# Side-chain swaps in a nanobody against a phage tail assembly chaperone

The surface covered by this nanobody was mostly helical, a mix of hydrophobic and charged side chains on a phage tail assembly chaperone from Pseudomonadota. Every structure and binding effect described here came from computation rather than measurement.

Target sequence, possibly a single domain: MNYKSLLKPNSAPTEIPALGQKVFVRRLSSTELDDYLKAIDRETDNDKLNVLGIELFLGALVNEDGSKPKKTDLPTVAELLAVHAPGDLKEAVMDVQRNSYGTLETARKN

Starting nanobody: QVQLQESGGGLVQPGGSLRLSCAASGTIVSLNVMGWYRQAPGKERELVASIDPFGVLKYAESVEGRFTISRDNVKNTLYLQMNSLKPEDTAMYYCRDFFSYSWGQGTQVTVSS

Structure prediction before any mutation:
């Protein structure tokens, strides 16, 4: 048995509501989440934290079939900041993390 | 909006104990990565302890064995039990929700004779 097959990408994307529409997200890997936690560890500048969070959200977006979106189909961080309220952006960032930790459905019920 | 409110700080003698609480609203403590940070005067804020949704705990080396992070899912509250306190533990202690990167206001812990 060749267990390197376990390195195949995760399962089908999750459809979530975010920023006024439905989007598809993948589960972020343990390494991606750990790198994010390290990046925000001692950061207290809200502007930098918003950028890091929105980058995490954008990095989790996939097409409905699980493929990577074209770069030209993605908004920039600056574009999202210009049109969305801070609370809506934070909720999107929270939900991609919850999806990745497997707690999204429980959070929605409560 | 996520709101975090710390309490339980105070003045304590070396070797004493305190229990900090962080009451949360707008978020669910047991479903997030949560942590306690501290900031002493003139120093940068540092992570003291964290707990993830799986219950995995992490501690700074300086507090391991003396501090215990925990949570109460019914009260939606994060705790830090601090035992064997030392003067170098004197700091403002902050609760953090890593998912929303929200901070509390902080609660002061002072360890002095």
């Amino acid at each position: 048995m060749n267990y390197k097959s376990l390195l195949k990408p995760n399962s089908a994307p999750t459809e979530i509501p975010a920023l006024g529409q439905k989007v598809f997200v993948r589960r972020l890997s343990s390494t991606e989440l750990d790198d994010y936690l390290k990046a925000i560890d001692r950061e207290t500048d809200n502007d930098k934290l918003n950028v890091l969070g929105i980058e995490l959200f954008l990095g989790a977006l996939v097409n409905e079939d699980g493929s990577k979106p074209k770069k030209t189909d993605l908004p920039t961080v600056a574009e999202l900041l210009a049109v969305h309220a801070p609370g809506d952006l934070k909720e999107a960032v929270m939900d991609v993390q919850r999806n990745s930790y497997g707690t999204l459905e429980t959070a929605r019920k409560n | 909006q996520v709101q975090l409110q710390e309490s339980g700080g105070g003045l304590v003698q070396p070797g004493g104990s305190l229990r900090l609480s962080c009451a949360a609203s707008g978020t669910i403590v047991s479903l997030n990565v949560m942590g306690w940070y501290r900031q002493a005067p003139g120093k940068e804020r540092e992570l003291v302890a964290s707990i993830d949704p799986f219950g995995v705990l992490k501690y700074a080396e300086s507090v391991e064995g003396r501090f215990t992070i925990s949570r109460d899912n019914v009260k939606n509250t994060l705790y830090l039990q601090m035992n064997s306190l030392k003067p170098e533990d004197t700091a403002m202690y902050y609760c953090r929700d890593f998912f929303s990167y929200s901070w509390g206001q902080g609660t002061q812990v002072t360890v002095s004779s």

Numbering runs sequentially along each chain, without an antibody scheme. Each mutant was built on and compared with the baseline, meaning the best design up to that point.

## Mutant 1: F54N, F99I, S100T

The binder's Phe54, in CDR2, rested against target Tyr101. In CDR3, Phe99 lay across target Met94, Gln97, Arg98 and Tyr101, while Ser100 touched Met94. Predicted affinity was about unchanged, so the baseline stayed.

Ile99 kept only Met94 and Gln97, and Asn54 and Thr100 made glancing contacts. New interactions elsewhere, including binder Asp52 against target Tyr101, may have compensated.

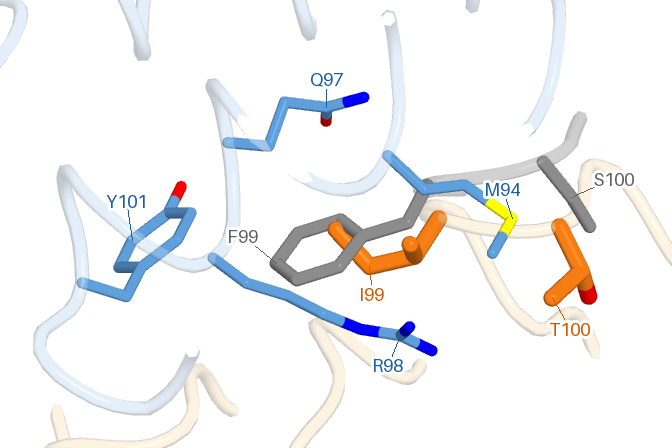
F99I and S100T near target Met94, Gln97, Arg98 and Tyr101, with old side chains gray, new ones orange and target residues blue. In every panel, a dashed line is a polar contact in that particular model; a bond that most other predictions lack is treated as absent in the text.

## Mutant 2: D52N, F99I

Binder Asp52, in CDR2, had no steady partner, while Phe99 covered the target patch from Met94 to Tyr101. The pair gave a predicted loss and was dropped.

Asn52 only grazed target Tyr101, and Ile99 gave up Arg98, Tyr101 and a backbone hydrogen bond to Gln97. That thinner coverage may have contributed.

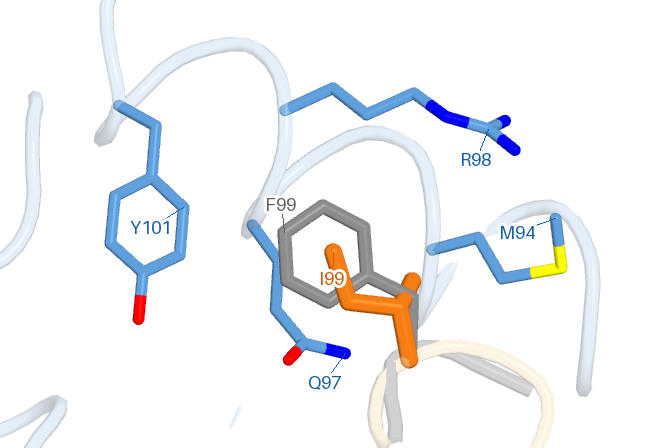
F99I beside target Met94, Gln97, Arg98 and Tyr101.

## Mutant 3: R96M, F99Q, Y101D

All three swaps fell in CDR3. Binder Arg96 hydrogen-bonded to the backbone of target Ile40 and Asp41, Phe99 covered its usual patch, and binder Tyr101 met target Leu49, Asn50 and Lys90. The modelled interface deteriorated sharply.

No reliable binding pose emerged. Losing two aromatic rings and the arginine's hydrogen bonds at once was plausibly too much, though no single swap could be blamed.

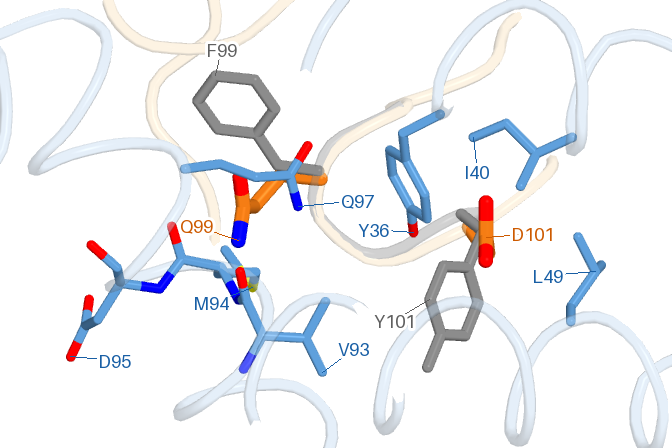
F99Q and Y101D laid onto the earlier design's pose, near target Ile40, Leu49, Met94 and Gln97.

## Mutant 4: F54N, Y101L

Binder Phe54 leaned on target Tyr101. The binder's own Tyr101 contacted target Leu49 and Lys90 and hydrogen-bonded to Asn50. Predicted affinity was higher, and both swaps entered the baseline.

Asn54 and Leu101 made only light contacts. The pose shifted, bringing binder Asp52 against target Tyr101 and separating Phe99 from target Met94. Smaller side chains may have let the nanobody settle differently, but the contacts alone did not explain the gain.

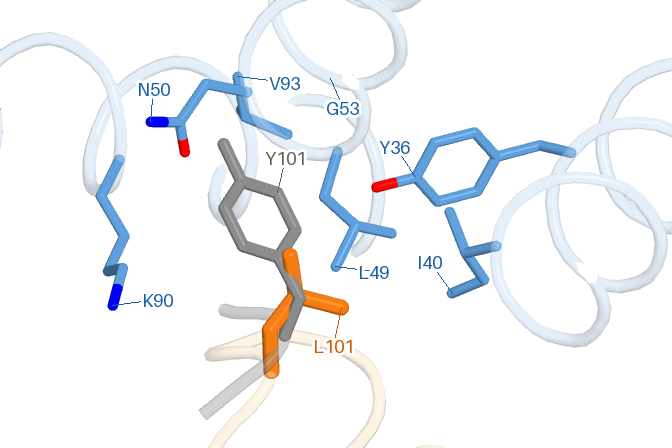
Y101L among target Tyr36, Ile40, Leu49, Asn50 and Lys90.

## Mutant 5: F98I, F99D

In CDR3, Phe98 sat against target Leu37, and Phe99 now touched target Gln97, Arg98 and Tyr101. These swaps were computed to be strongly unfavorable.

The complex could not be modelled with confidence. Burying aspartate's charge where a ring had been is a likely cost, although F98I was never tested separately.

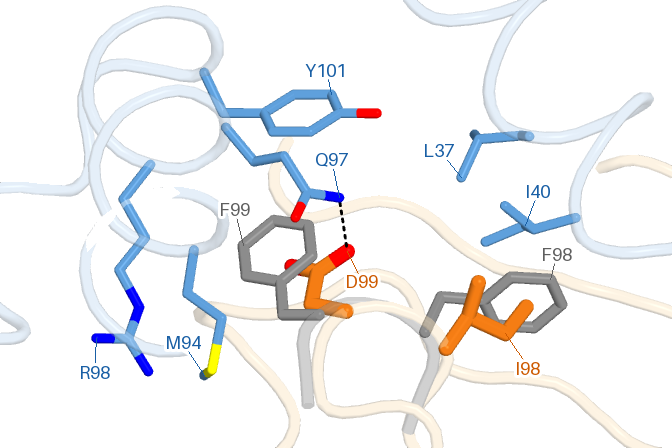
F98I and F99D near target Leu37, Ile40, Met94, Gln97, Arg98 and Tyr101.

## Mutant 6: D52N, F99I

The swaps of mutant 2 returned on the shifted baseline, where binder Asp52 touched target Tyr101 and Phe99 met Gln97, Arg98 and Tyr101. This time there was a predicted gain, and both were kept.

Asn52 held the tyrosine contact, and Ile99 reached target Met94, Gln97 and Tyr101. Binder Arg96 also regained a hydrogen bond to the backbone of target Ile40. The same pair had given opposite results, suggesting that its fit depended on the pose and neighboring residues.

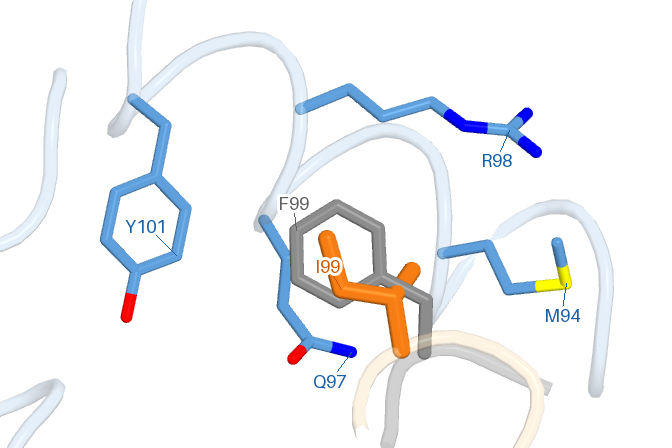
F99I with target Met94, Gln97, Arg98 and Tyr101.

## Mutant 7: F98Y

Binder Phe98 lay against target Leu37 and Ile40. Adding a hydroxyl lowered predicted affinity.

Tyr98 kept both contacts and even hydrogen-bonded to target Asp41. That bond may not have repaid the cost of stripping water from polar groups beside a hydrophobic patch.

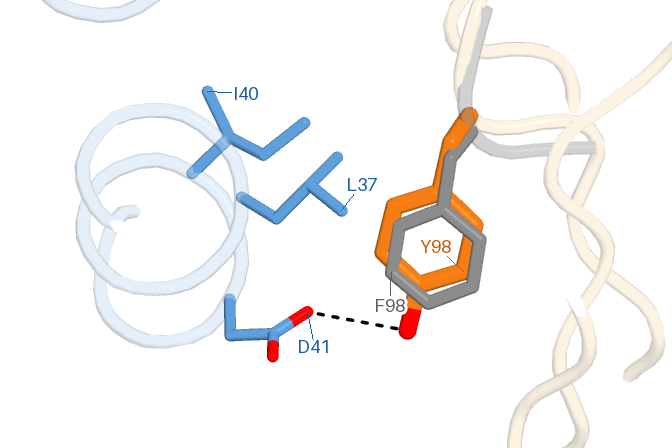
F98Y next to target Leu37, Ile40 and Asp41.

## Mutant 8: I99H

Binder Ile99 bridged target Met94, Gln97 and Tyr101. Histidine brought a large predicted loss.

His99 still touched Gln97 and Tyr101 but lost Met94. Since phenylalanine had been accommodated here, the imidazole's polarity seemed a likelier problem than its size.

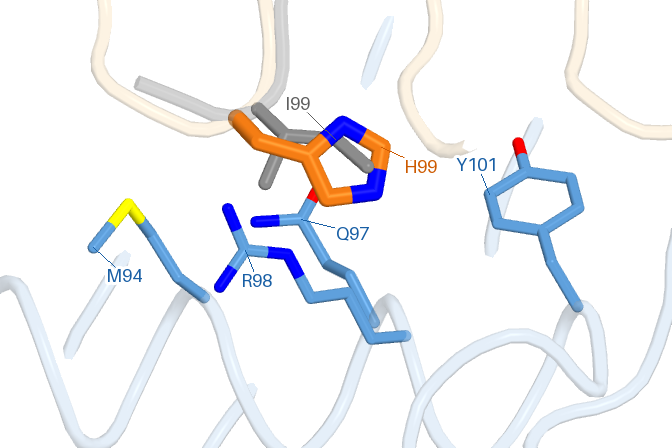
I99H facing target Met94, Gln97, Arg98 and Tyr101.

## Mutant 9: P53S, S100E

Pro53, in CDR2, touched target Tyr101 and Thr103, while binder Ser100 made a backbone hydrogen bond with target Lys90. Predicted affinity fell steeply.

Glu100 kept that bond, touched target Met94 and formed a salt bridge with Arg98. However, Ser53 lost Thr103, and binder Leu31 lost both Thr103 and Thr106. Removing the rigid proline may have loosened that edge of the interface, outweighing the salt bridge.

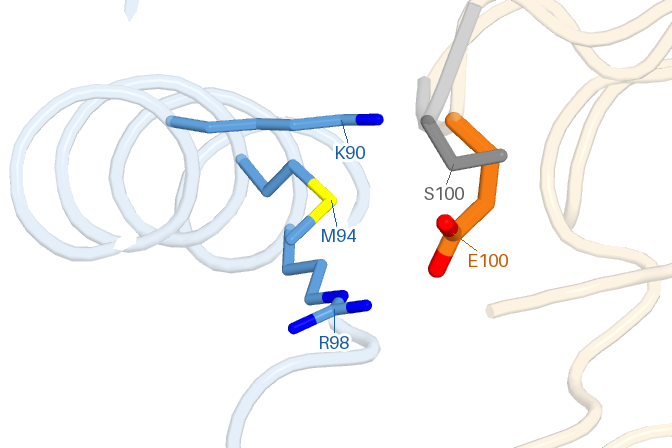
S100E near target Lys90, Met94 and Arg98.

## Mutant 10: L31Y, P53Y, I99G

Leu31, in CDR1, covered target Thr103, Thr106 and Ala107. Binder Pro53 met Tyr101 and Thr103, and Ile99 met Met94, Gln97 and Tyr101. The combination was computed to be highly unfavorable.

The model found no dependable placement. Two tyrosines could have crowded the area around target Thr103, while glycine removed a hydrophobic contact altogether.

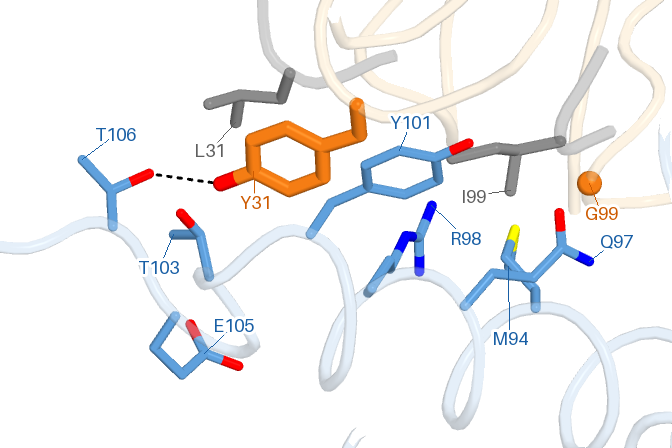
L31Y and I99G with target Met94, Gln97, Tyr101, Thr103 and Thr106.

## Mutant 11: P53L

Binder Pro53, nestled against target Tyr101 and Thr103, was swapped alone. The modelled interface deteriorated badly.

The pose became uncertain, so hydrophobicity alone was evidently insufficient. Proline's compact ring and its restraint on the CDR2 backbone probably mattered, which would also fit the serine and tyrosine results.

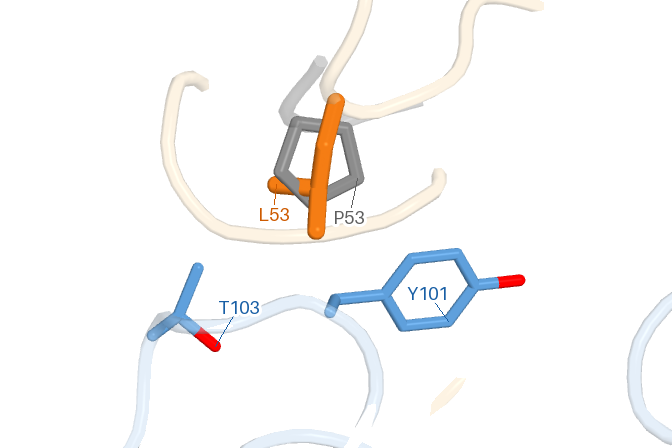
P53L beside target Tyr101 and Thr103.

## Mutant 12: L31I, P53W, F98P

Binder Leu31 and Pro53 shared target Thr103, and Phe98 contacted target Leu37 and Ile40. Predicted affinity was far lower.

Again, no trustworthy complex formed. Replacing Pro53 might have been enough by itself, so this said little about Ile31 or Pro98.

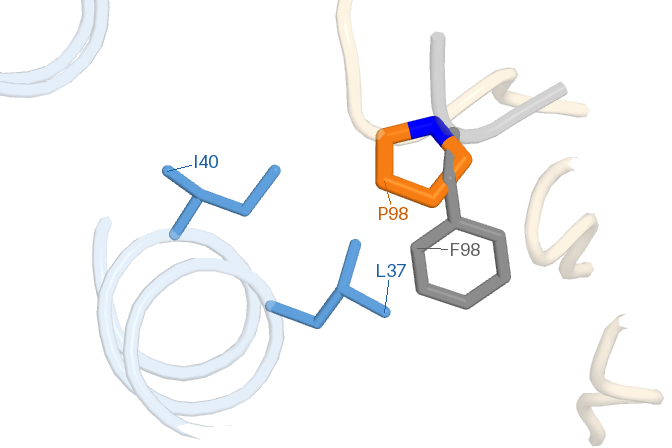
F98P near target Leu37 and Ile40.

## Mutant 13: R96K, S100Q, L101Y

Binder Arg96 hydrogen-bonded to the backbone of target Ile40, Ser100 bonded through its backbone to Lys90, and Leu101 brushed Ile40. A large predicted loss followed.

Lys96 only skimmed Ile40, without the hydrogen bond. Gln100 added target Met94, and the restored binder Tyr101 reached Leu49. Lysine may have substituted poorly for arginine, or the tyrosine may have undone the benefit of mutant 4.

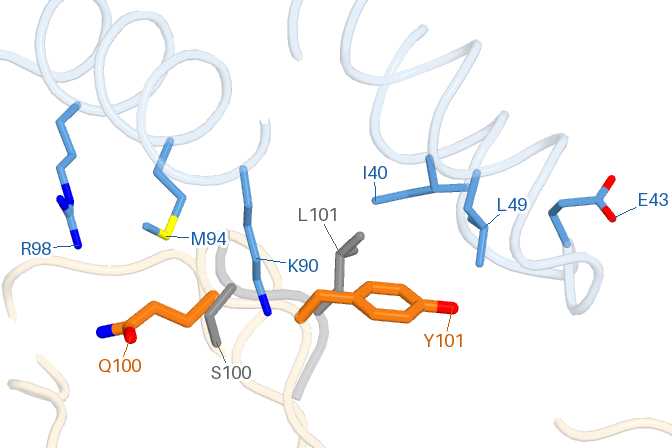
S100Q and L101Y among target Ile40, Leu49, Lys90, Met94 and Arg98.

## Mutant 14: I99F, S100H

Binder Ile99 touched target Met94, Gln97 and Tyr101, beside Ser100's backbone bond to Lys90. The swaps were computed to be roughly neutral and were not adopted.

Phe99 added target Arg98, His100 added Met94, and binder Asn54 hydrogen-bonded to the backbone of target Tyr101. Broader contact brought no predicted advantage, suggesting that the smaller residues already served adequately.

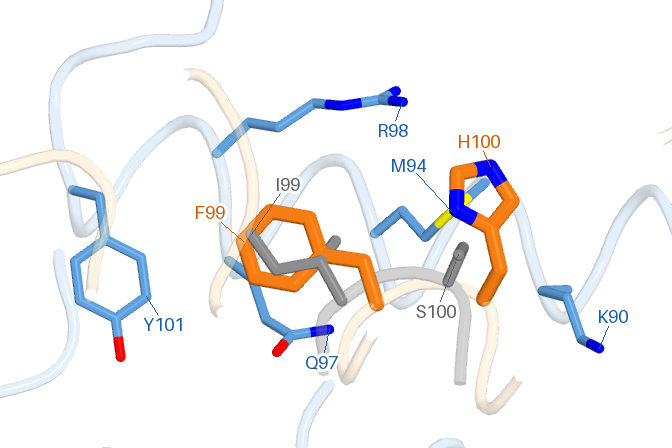
I99F and S100H against target Lys90, Met94, Gln97, Arg98 and Tyr101.

## Mutant 15: P53Y, R96K

Binder Pro53 contacted target Tyr101 and Thr103, and Arg96 bonded to the backbone of target Ile40. Predicted affinity dropped drastically.

The nanobody could not be placed reliably. Losing the proline was a sufficient possible explanation, leaving lysine's share unresolved.

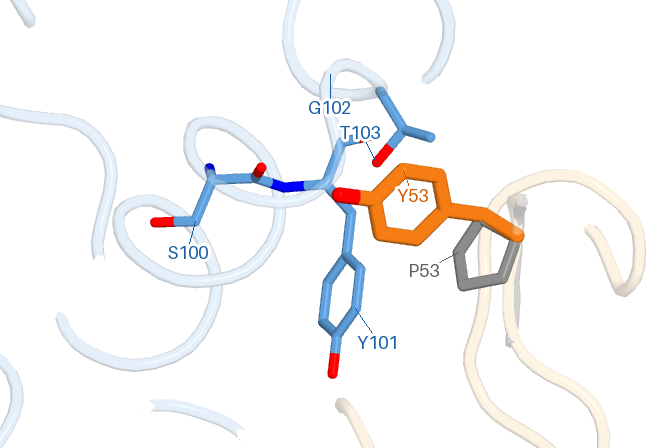
P53Y laid onto the earlier design's pose, near target Ser100, Tyr101, Gly102 and Thr103.

## Mutant 16: F98L

Binder Phe98 rested on target Leu37 and Ile40. With leucine, the modelled interface improved, and this became the baseline.

Leu98 kept Leu37 but not Ile40. Binder Leu31 gained a backbone hydrogen bond with target Thr103, while Arg96 lost its bond to Ile40. A smaller nonpolar side chain may have seated more easily here, consistent with the predicted loss for tyrosine.

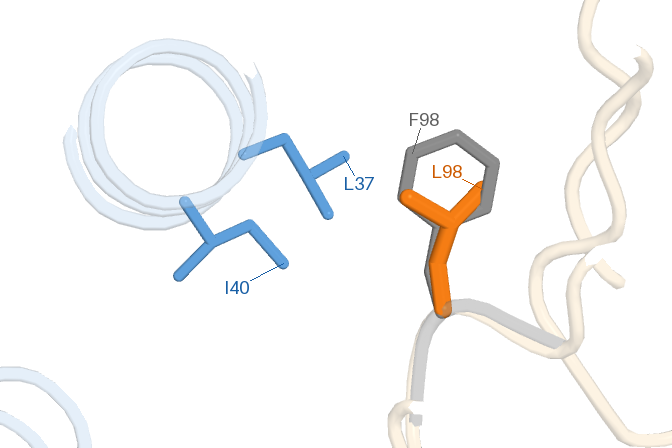
F98L beside target Leu37 and Ile40.

## Mutant 17: S30R

Ser30, in CDR1, had no lasting contact with the target. Predicted affinity hardly moved, and the baseline stood.

Arg30 found no partner either, probably remaining in solvent. Binder Leu31's backbone bond to target Thr103 disappeared with little apparent cost.

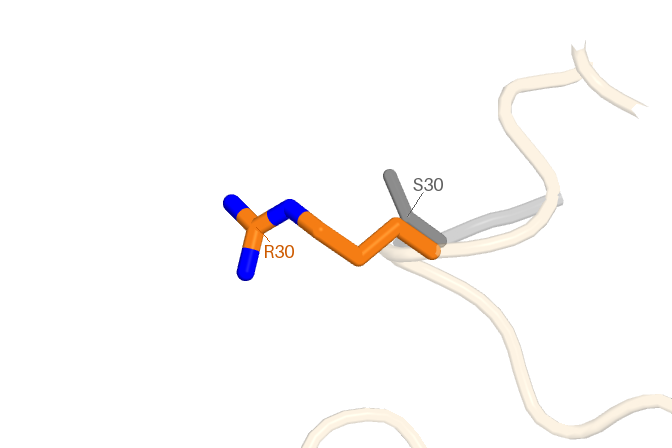
S30R, with no target residue close enough to be drawn.

## Mutant 18: I28L, N32S, S100T

In CDR1, Ile28 touched target Asn110 and Asn32 had no steady partner. Binder Ser100 contacted target Met94 and made its backbone bond with Lys90. Together the swaps gave a predicted gain and were retained.

Leu28 and Thr100 kept the same partners, Ser32 remained unpaired, and Leu31's backbone bond was lost. These contacts did not account for the gain, and no swap could be credited individually.

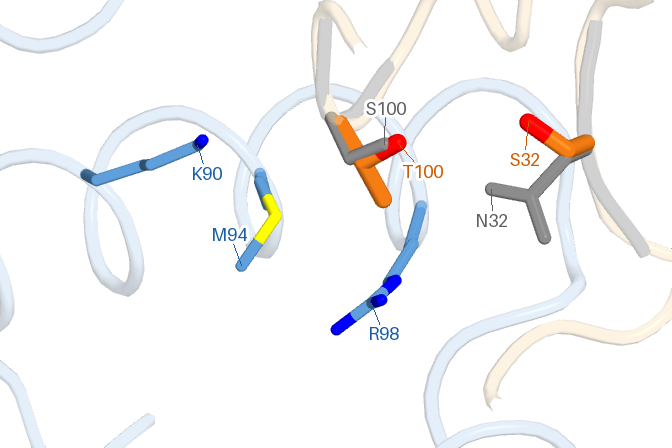
S100T and N32S, with target Lys90, Met94 and Arg98 drawn.

## The resulting design

Mutant 18 was the best design overall, carrying I28L, N32S, D52N, F54N, F98L, F99I, S100T and Y101L. Its interface was modelled confidently, and its predicted affinity was far higher than at the start.

Final nanobody: QVQLQESGGGLVQPGGSLRLSCAASGTLVSLSVMGWYRQAPGKERELVASINPNGVLKYAESVEGRFTISRDNVKNTLYLQMNSLKPEDTAMYYCRDLITLSWGQGTQVTVSS

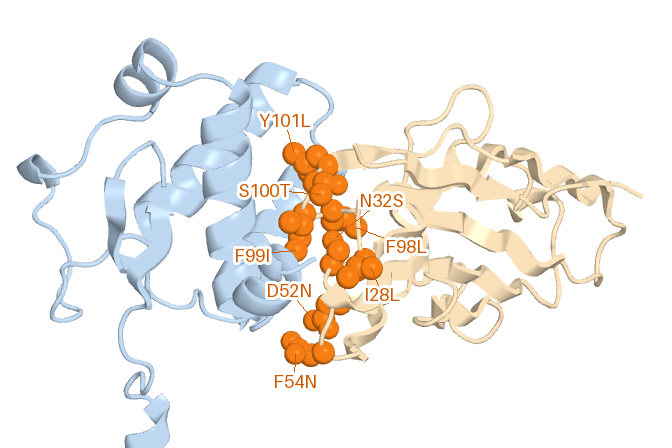
The final complex, with the target pale blue, the binder pale orange and side chains differing from the start as orange spheres.

## What this target wants from a binder

The predictions favored nonpolar side chains in CDR3: leucine at binder position 98 against target Leu37 and Ile40, and isoleucine at 99 against Met94, Gln97 and Tyr101. Phenylalanine was also tolerated at 99. Position 100 bonded to target Lys90 through its backbone, with threonine present in the best design.

Around target Tyr101 and Thr103, the predictions favored keeping binder Pro53, flanked by Val33, Asn52 and Leu31. Binder Tyr37 hydrogen-bonded to target Asp41 and Lys58 formed a salt bridge with Asp34, though neither was varied.

The changes to avoid, on these predictions, were replacing Pro53, putting tyrosine at 98 and making 99 polar. Swaps of Arg96 also warranted caution, although they came only in combinations. Extra hydrogen bonds or salt bridges did not guarantee a predicted gain, and a pair of swaps disfavored on one baseline could be favored on another.